# Shaping a nanobody against an archaeal Holliday junction resolvase

A lone tryptophan sits among the charged and hydrophobic side chains of a helix in the target, a Holliday junction resolvase from an uncultured archaeon. That helix, a nearby loop and the end of the chain formed the site for a nanobody binder. Nothing was tested at the bench: all structures and effects on binding were computed.

Target sequence: MNKIDIQRKRNDIRRLFKHSSGIHVNCIRINTGNTEEHERAKFDLCWRLQKLGHHFITEAEFEKGGRADLVNLDLGKCYEIVKSEGKKSIQLKQTKYPLPIEVFEI

Starting nanobody: QVQLQESGGGLVQAGGSLRLSCAKSGRTDGIFTMGWFRQAPGKEREFVAAIFLISGYTNYADSVKGRFTILRDKGMNTAYLQMNSLEPEDTAVYYCAASEYPSFREKYFAFWGQGTQVTVSS

Folding the sequences together gives this model.
């Protein structure tokens, strides 16, 4: 896949998100409403994506509603970091989000 | 796929110190977390300490806070547990463990070492 095709795919995924989120490609944005453990786990995930050469956005708000902790723009999937309340909340997000969700319990 | 090798266990007097080491090998590029658990005879295995390898964020059991320090080397292939002010209650087999998740929950540690004995005498 050439660079133009890769960037077009990334842009197609990015269009799922509000402009306020989608402009922060490859930026690790802290959410002060989350615990330090949550944000440290998010950092480790983001760093791994950056080493793989994948593009990502954090704190990503979908145009249709909902917010993902982290989105991989190359693979077209969300990563959700959860501590204690997981399964029903994640099941609900999976019915609403236009991208598959991978869950990381901390 | 991932192998963990502990070293550094032994006999030490109360108030003394030991440093445990755990080296990972094999297909290790997916490992986010390394940590230590321990099991005394007749007790359930319990969490001791763990570290997120990239960020360096650590978590400790309350019983060891201030006495034990978890570290990793720059290459992130080895985790260390510096154990100070040891007490007889710290006597256990210590297991190194690794996780493919940035999590401190035991259920996410899929790879385990064989264990190293730490004995603290009074």
């Amino acid at each position: 896949m050439n660079k133009i095709d890769i960037q077009r795919k990334r842009n197609d995924i990015r269009r799922l998100f509000k402009h306020s989120s989608g402009i922060h490609v490859n930026c690790i944005r802290i959410n002060t409403g989350n615990t330090e453990e949550h944000e440290r786990a998010k950092f480790d995930l983001c760093w791994r994506l950056q080493k793989l050469g994948h593009h990502f956005i954090t704190e990503a708000e979908f145009e249709k509603g909902g917010r993902a902790d982290l989105v991989n723009l190359d693979l077209g999937k969300c990563y959700e970091i959860v501590k204690s309340e997981g399964k029903k909340s994640i099941q609900l997000k999976q019915t609403k989000y236009p991208l598959p969700i991978e869950v990381f319990e901390i | 796929q991932v192998q963990l090798q502990e070293s550094g266990g032994g006999l030490v007097q109360a108030g003394g110190s030991l440093r445990l080491s755990c080296a990972k090998s094999g297909r290790t590029d997916g490992i986010f977390t390394m940590g230590w658990f321990r099991q005394a005879p007749g007790k359930e295995r319990e969490f001791v300490a763990a570290i997120f390898l990239i960020s360096g964020y650590t978590n400790y059991a309350d019983s060891v806070k201030g006495r034990f320090t978890i570290l990793r080397d720059k290459g992130m292939n080895t985790a260390y547990l510096q154990m100070n002010s040891l007490e007889p209650e710290d006597t256990a087999v210590y297991y190194c463990a690794a996780s493919e998740y940035p999590s401190f929950r035991e259920k996410y540690f899929a790879f385990w070492g064989q264990g190293t004995q730490v004995t603290v005498s009074s």

Numbering is sequential along each chain and follows no antibody scheme. In the starting model, the binder's CDR1 and CDR2 loops lay along the target helix from Glu36 to Arg48, while CDR3 also reached target Lys83 and the terminal Phe104, Glu105 and Ile106.

## Trial 1: S103W + Y108H

The thing to know about S103W + Y108H is that it greatly weakened predicted binding. Binder Ser103 had hydrogen-bonded to the backbone of target Glu105, and binder Tyr108 had both bonded to and packed against that glutamate. The variant could not be placed reliably, so crowding by tryptophan was only a possible cause. The starting sequence remained the working design.

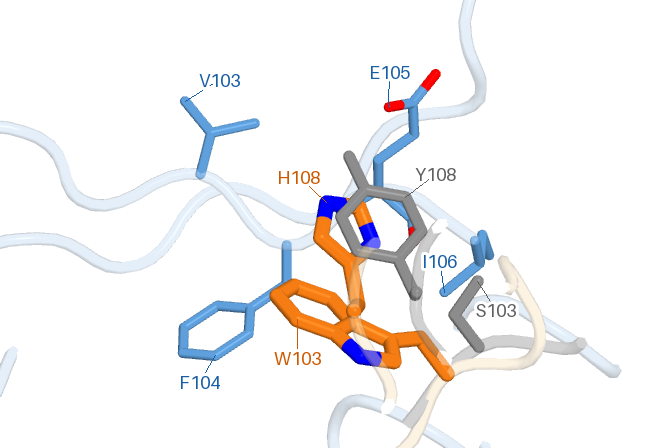
S103W + Y108H beside target Phe104, Glu105 and Ile106, with old side chains gray, new ones orange and target residues blue. In every panel, a dashed line is a polar contact in that particular model; the text follows the consensus of the predictions, so the two can differ.

## Trial 2: F32L + Y101Q

Compared with the working design, F32L + Y101Q was predicted to bind far better. Binder Phe32 had rested against target Asp44, Leu45 and Arg48, whereas the smaller leucine met only Arg48. Binder Gln101 kept the tyrosine's contact with target Phe104, and the backbone of binder Gly30 gained a hydrogen bond to Arg48. Less bulk may have let the loops settle more comfortably, though neither mutation was tested alone. Both were carried forward.

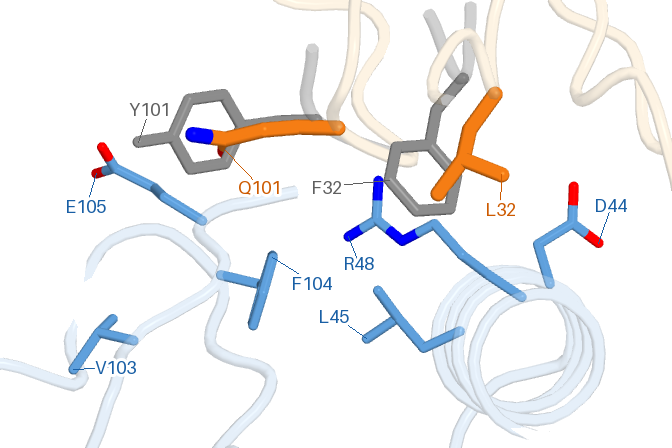
F32L + Y101Q with target Asp44, Leu45, Arg48 and Phe104.

## Trial 3: S55Y + F104Y

The S55Y + F104Y variant bound much less strongly than the working design in the model. Binder Ser55 had hydrogen-bonded to target Arg40 and Asp44 through its backbone, and to Asp44 through its hydroxyl, while binder Phe104 had leaned on target Glu37. No dependable arrangement emerged for the variant. Tyrosine may have been too large for the serine's niche, and the pair was dropped.

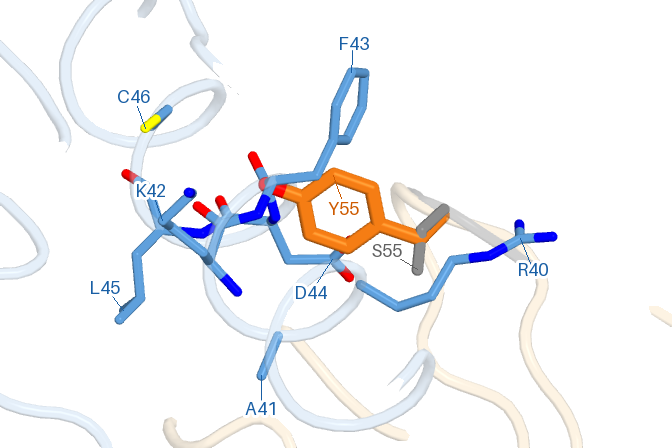
S55Y laid onto the earlier design's pose, near target Arg40, Phe43 and Asp44.

## Trial 4: S55D

When S55D was introduced, predicted binding fell sharply. The position of the nanobody became uncertain, leaving no new contacts to interpret. Serine can donate a hydrogen bond to target Asp44, whereas aspartate normally cannot and would bring a like charge close by. The working design kept Ser55, whose small, neutral hydroxyl group seemed to suit this spot.

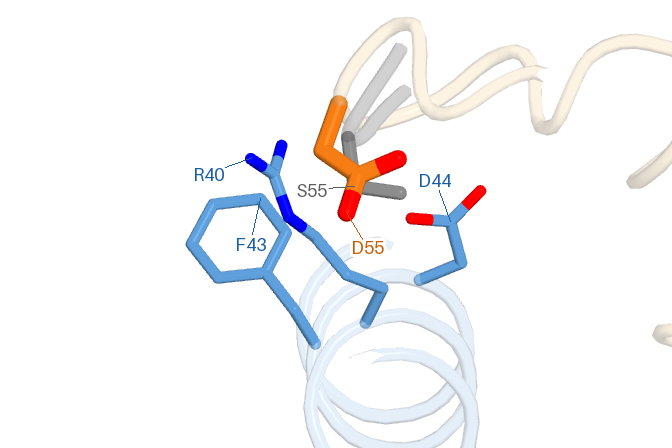
S55D laid onto the earlier design's pose, beside target Arg40, Phe43 and Asp44.

## Trial 5: Y57K

Y57K greatly weakened the modelled interaction and was discarded. Binder Tyr57 had lain across target Glu36, Glu37 and Arg40. Lysine formed a salt bridge with Glu36 and still touched the others, but packing was lost between binder Phe52 and target Glu37, and between binder Arg105 and target Ile106. Exposed salt bridges compete with water, and this one apparently could not replace a broad ring.

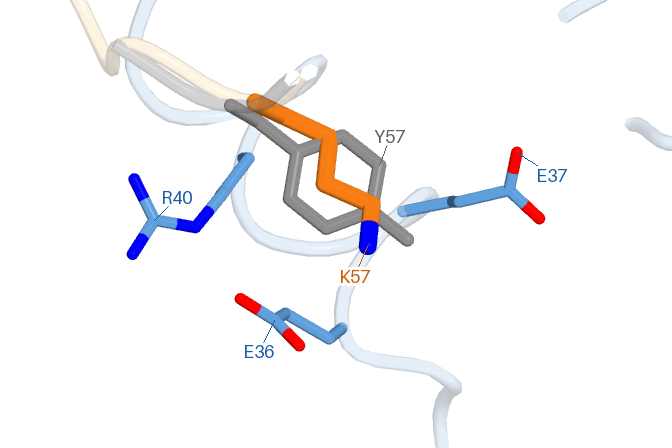
Y57K with target Glu36, Glu37 and Arg40.

## Trial 6: L32F + S103M

L32F + S103M was weighed against the working design, and its predicted binding was far worse. Binder Leu32 had contacted target Arg48, and binder Ser103 the backbone of target Glu105, but the variant gave no trustworthy complex. Methionine lacks serine's hydroxyl, while restoring phenylalanine undid part of trial 2. Either could have mattered, and neither was kept.

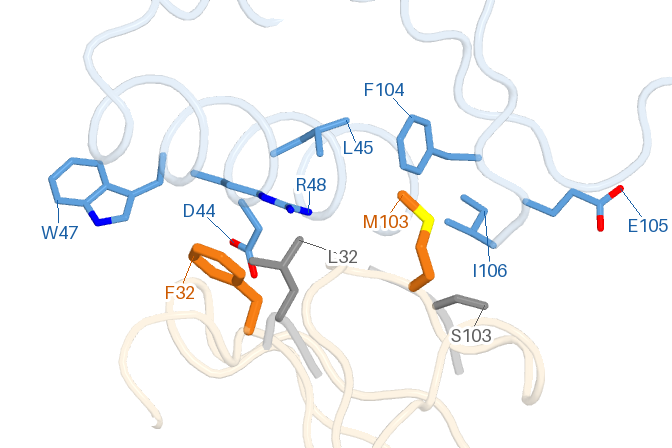
L32F + S103M near target Asp44, Leu45, Arg48 and Glu105.

## Trial 7: Y57F + S99A

With Y57F + S99A, the nanobody was expected to bind more strongly than the working design. Binder Phe57 covered target Glu36, Glu37 and Arg40 just as tyrosine had, so that packing did not need the hydroxyl. Binder position 99 had no lasting target contact before or after, and binder Phe52 lost its packing against Glu37. These contacts did not explain the gain. Both mutations joined the working design.

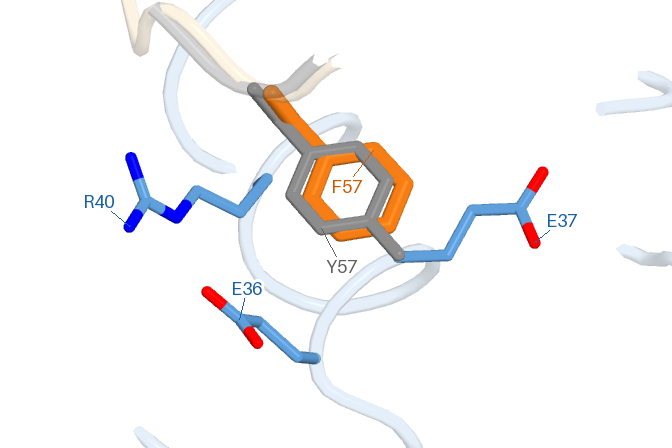
Y57F beside target Glu36, Glu37 and Arg40.

## Trial 8: L32E + R105Y

Introducing L32E + R105Y severely weakened computed binding. Binder Arg105 had hydrogen-bonded to the backbones of target Lys83 and Ile106 and formed a salt bridge with target Glu105, a network that tyrosine could hardly reproduce. Glutamate at binder position 32 might have paired with target Arg48, which leucine had touched, but the complex was too uncertain to tell. The pair was set aside.

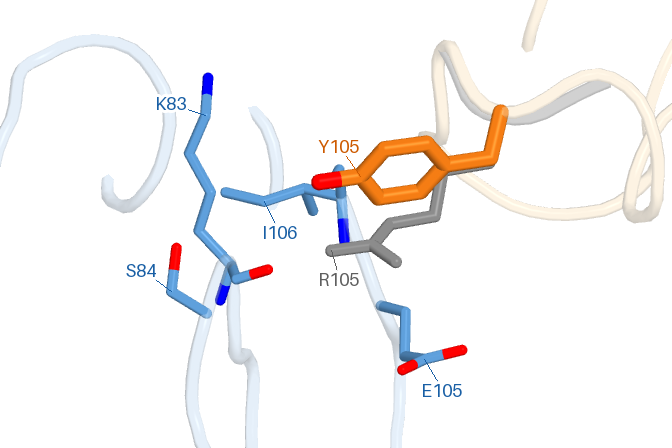
R105Y laid onto the earlier design's pose, with target Lys83, Ser84, Glu105 and Ile106.

## Trial 9: F104L + Y108R

The main point about F104L + Y108R is that it made the predicted interaction much weaker. Binder Leu104 only grazed target Glu37, where phenylalanine had packed, although binder Phe52 regained contact there. Binder Arg108 replaced tyrosine's hydrogen bond and packing with a salt bridge to target Glu105, while binder Arg105 lost its own bridge to that residue. The arginines may have competed for the same carboxylate. Neither mutation was retained.

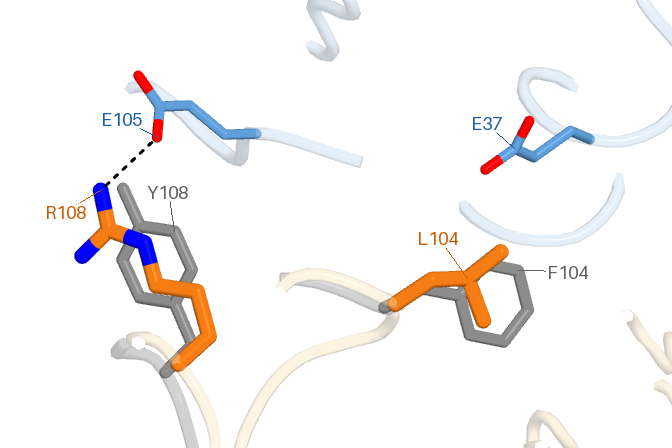
F104L + Y108R with target Glu37 and Glu105.

## Trial 10: L53F + R105G

Set against the working design, L53F + R105G had far worse predicted binding. Binder position 53 merely brushed target Asp44 as either leucine or phenylalanine. Binder Gly105, however, lost the arginine's hold on target Lys83, Glu105 and Ile106. That loss was the likelier cause, and renewed packing of binder Phe52 against target Glu37 did not rescue the variant. The working design stood.

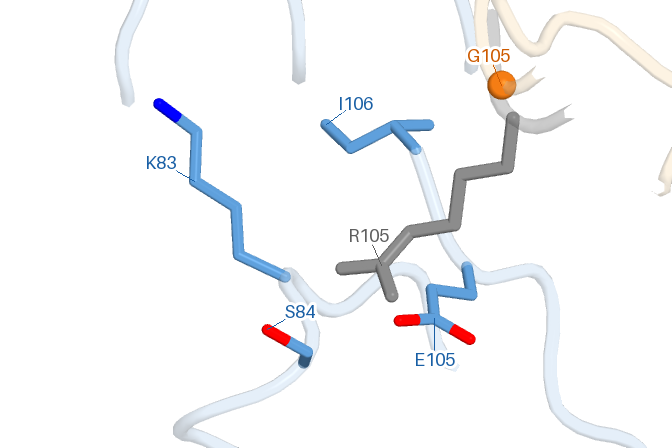
R105G near target Lys83, Ser84, Glu105 and Ile106.

## Trial 11: D29E + F57Y

The D29E + F57Y variant was computed to bind about as strongly as the working design and was not adopted. Neither acid at binder position 29 engaged the target steadily, and either ring at position 57 covered target Glu36, Glu37 and Arg40. This hinted that S99A had contributed in trial 7, although D29E could have masked a cost of restoring tyrosine.

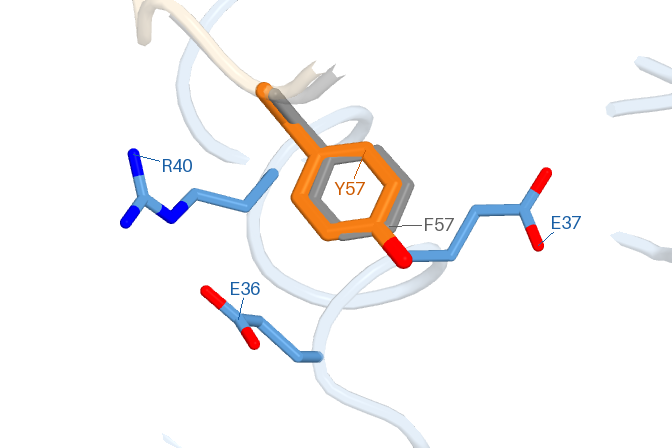
F57Y beside target Glu36, Glu37 and Arg40.

## Trial 12: L32I + G56I

When L32I + G56I entered the working design, predicted binding weakened. Binder Ile32 kept leucine's contact with target Arg48 and added target Asp44, while binder position 56 still only skimmed target Arg40. The contacts offered no clear reason for the decline. Glycine permits backbone turns that isoleucine resists, so strain in CDR2 was one possibility. Both mutations were dropped.

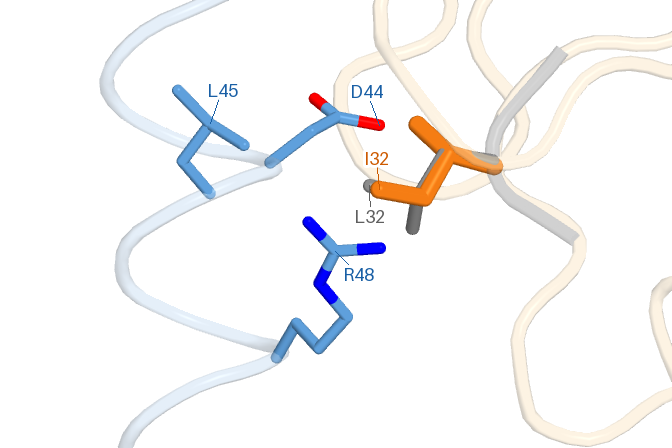
L32I with target Asp44, Leu45 and Arg48.

## Trial 13: R105S

R105S on its own greatly weakened the modelled interaction. The short serine kept none of the arginine's contacts with target Lys83, Glu105 and Ile106. Elsewhere, binder Gln101 gained a hydrogen bond to the backbone of target Glu105, and binder Ser55 lost one to the backbone of target Arg40. The working design kept Arg105, whose reach and charged, hydrogen-bonding tip probably supplied what tyrosine, glycine and serine could not.

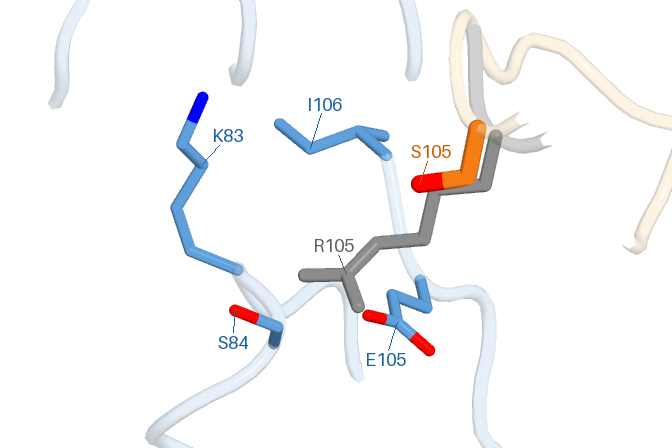
R105S near target Lys83, Ser84, Glu105 and Ile106.

## Trial 14: Y108H

Y108H was compared with the working design, and its predicted binding was judged worse. Histidine still packed against target Glu105 but lost tyrosine's hydrogen bond, probably because it was too short. A new bond from binder Gln101 to that glutamate's backbone did not make up the difference, so Tyr108 stayed. The larger drop in trial 1 suggested an added cost from S103W, albeit in a different background.

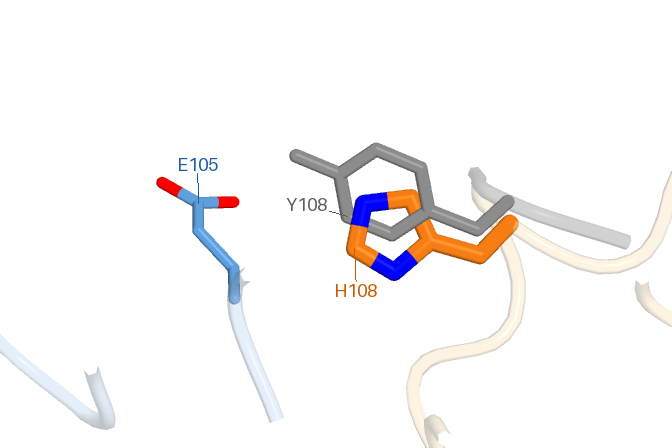
Y108H beside target Glu105.

## Trial 15: F57T + Y108V

In the model, F57T + Y108V bound far less strongly than the working design. Binder Phe57 had spanned target Glu36, Glu37 and Arg40, and binder Tyr108 had held target Glu105. With short, branched residues in their places, no convincing bound position was found. Lost reach and packing surface were plausible causes, though the mutations' shares could not be separated. Neither was kept.

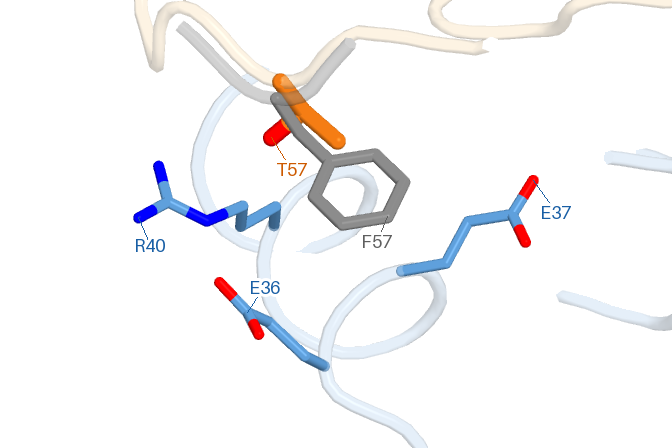
F57T with target Glu36, Glu37 and Arg40.

## Trial 16: F104W

When F104W was introduced, predicted binding improved. Binder Phe104 had simply rested against target Glu37. Tryptophan hydrogen-bonded to that glutamate and packed against target Ile106, which binder Ser103 now touched too. The indole's NH donor and wider ring system probably suited a spot between an acid and a hydrophobic side chain. The mutation was carried forward.

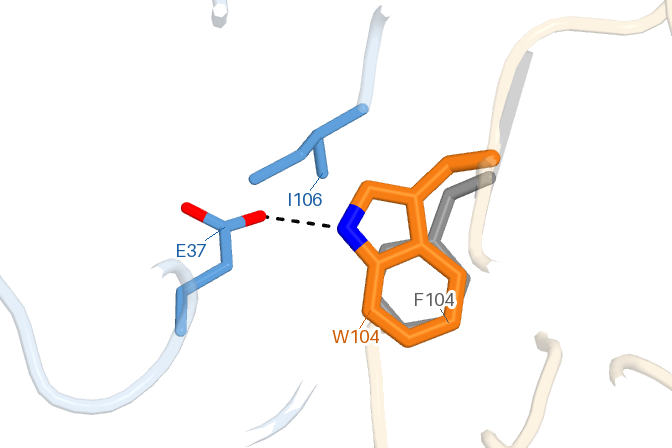
F104W with target Glu37 and Ile106.

## The resulting design

The best design came from trial 16 and carried F32L + Y57F + S99A + Y101Q + F104W. It was predicted to bind far better than the starting nanobody, with a confidently modelled interface.

Final nanobody: QVQLQESGGGLVQAGGSLRLSCAKSGRTDGILTMGWFRQAPGKEREFVAAIFLISGFTNYADSVKGRFTILRDKGMNTAYLQMNSLEPEDTAVYYCAAAEQPSWREKYFAFWGQGTQVTVSS

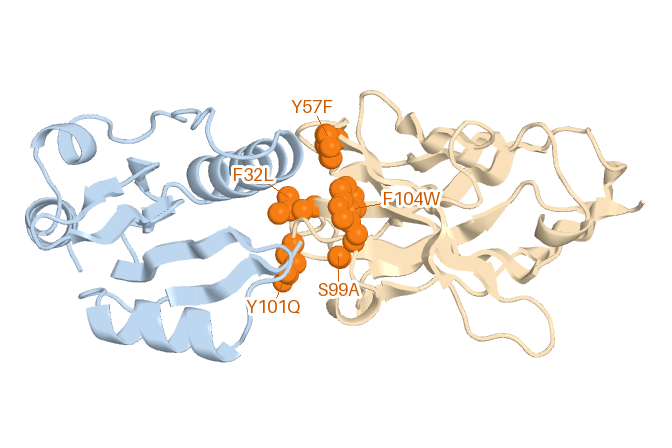
The whole final complex, with the target pale blue, the binder pale orange and side chains that differ from the start as orange spheres.

## What this target wants from a binder

Around target Glu105, the predictions favored long side chains that donate hydrogen bonds. Binder Arg105 linked that glutamate to the backbones of target Lys83 and Ile106, supported by binder Tyr108 and a salt bridge from Lys107, which was never varied. Tryptophan did best at binder position 104, bridging target Glu37 and Ile106. The small Ser103 also seemed worth keeping, although it was only replaced in pairs.

Along the target helix, the predictions favored serine at binder position 55, facing target Asp44, and an aromatic ring at 57, either phenylalanine or tyrosine. Binder Phe52, Ile54 and Pro102 supplied further packing, with Ile54 meeting target Trp47, but went untested. Binder Leu32 with Gln101, and Ala99 with Phe57, were favored only as pairs.

The predictions argued against replacing binder Arg105, putting an acid or probably a bulky ring at 55, and shrinking the aromatic residues at 57, 104 or 108. They also cautioned against trading a ring for a charge: lysine at 57 and arginine at 108 each formed a salt bridge, yet both belonged to variants expected to bind far worse.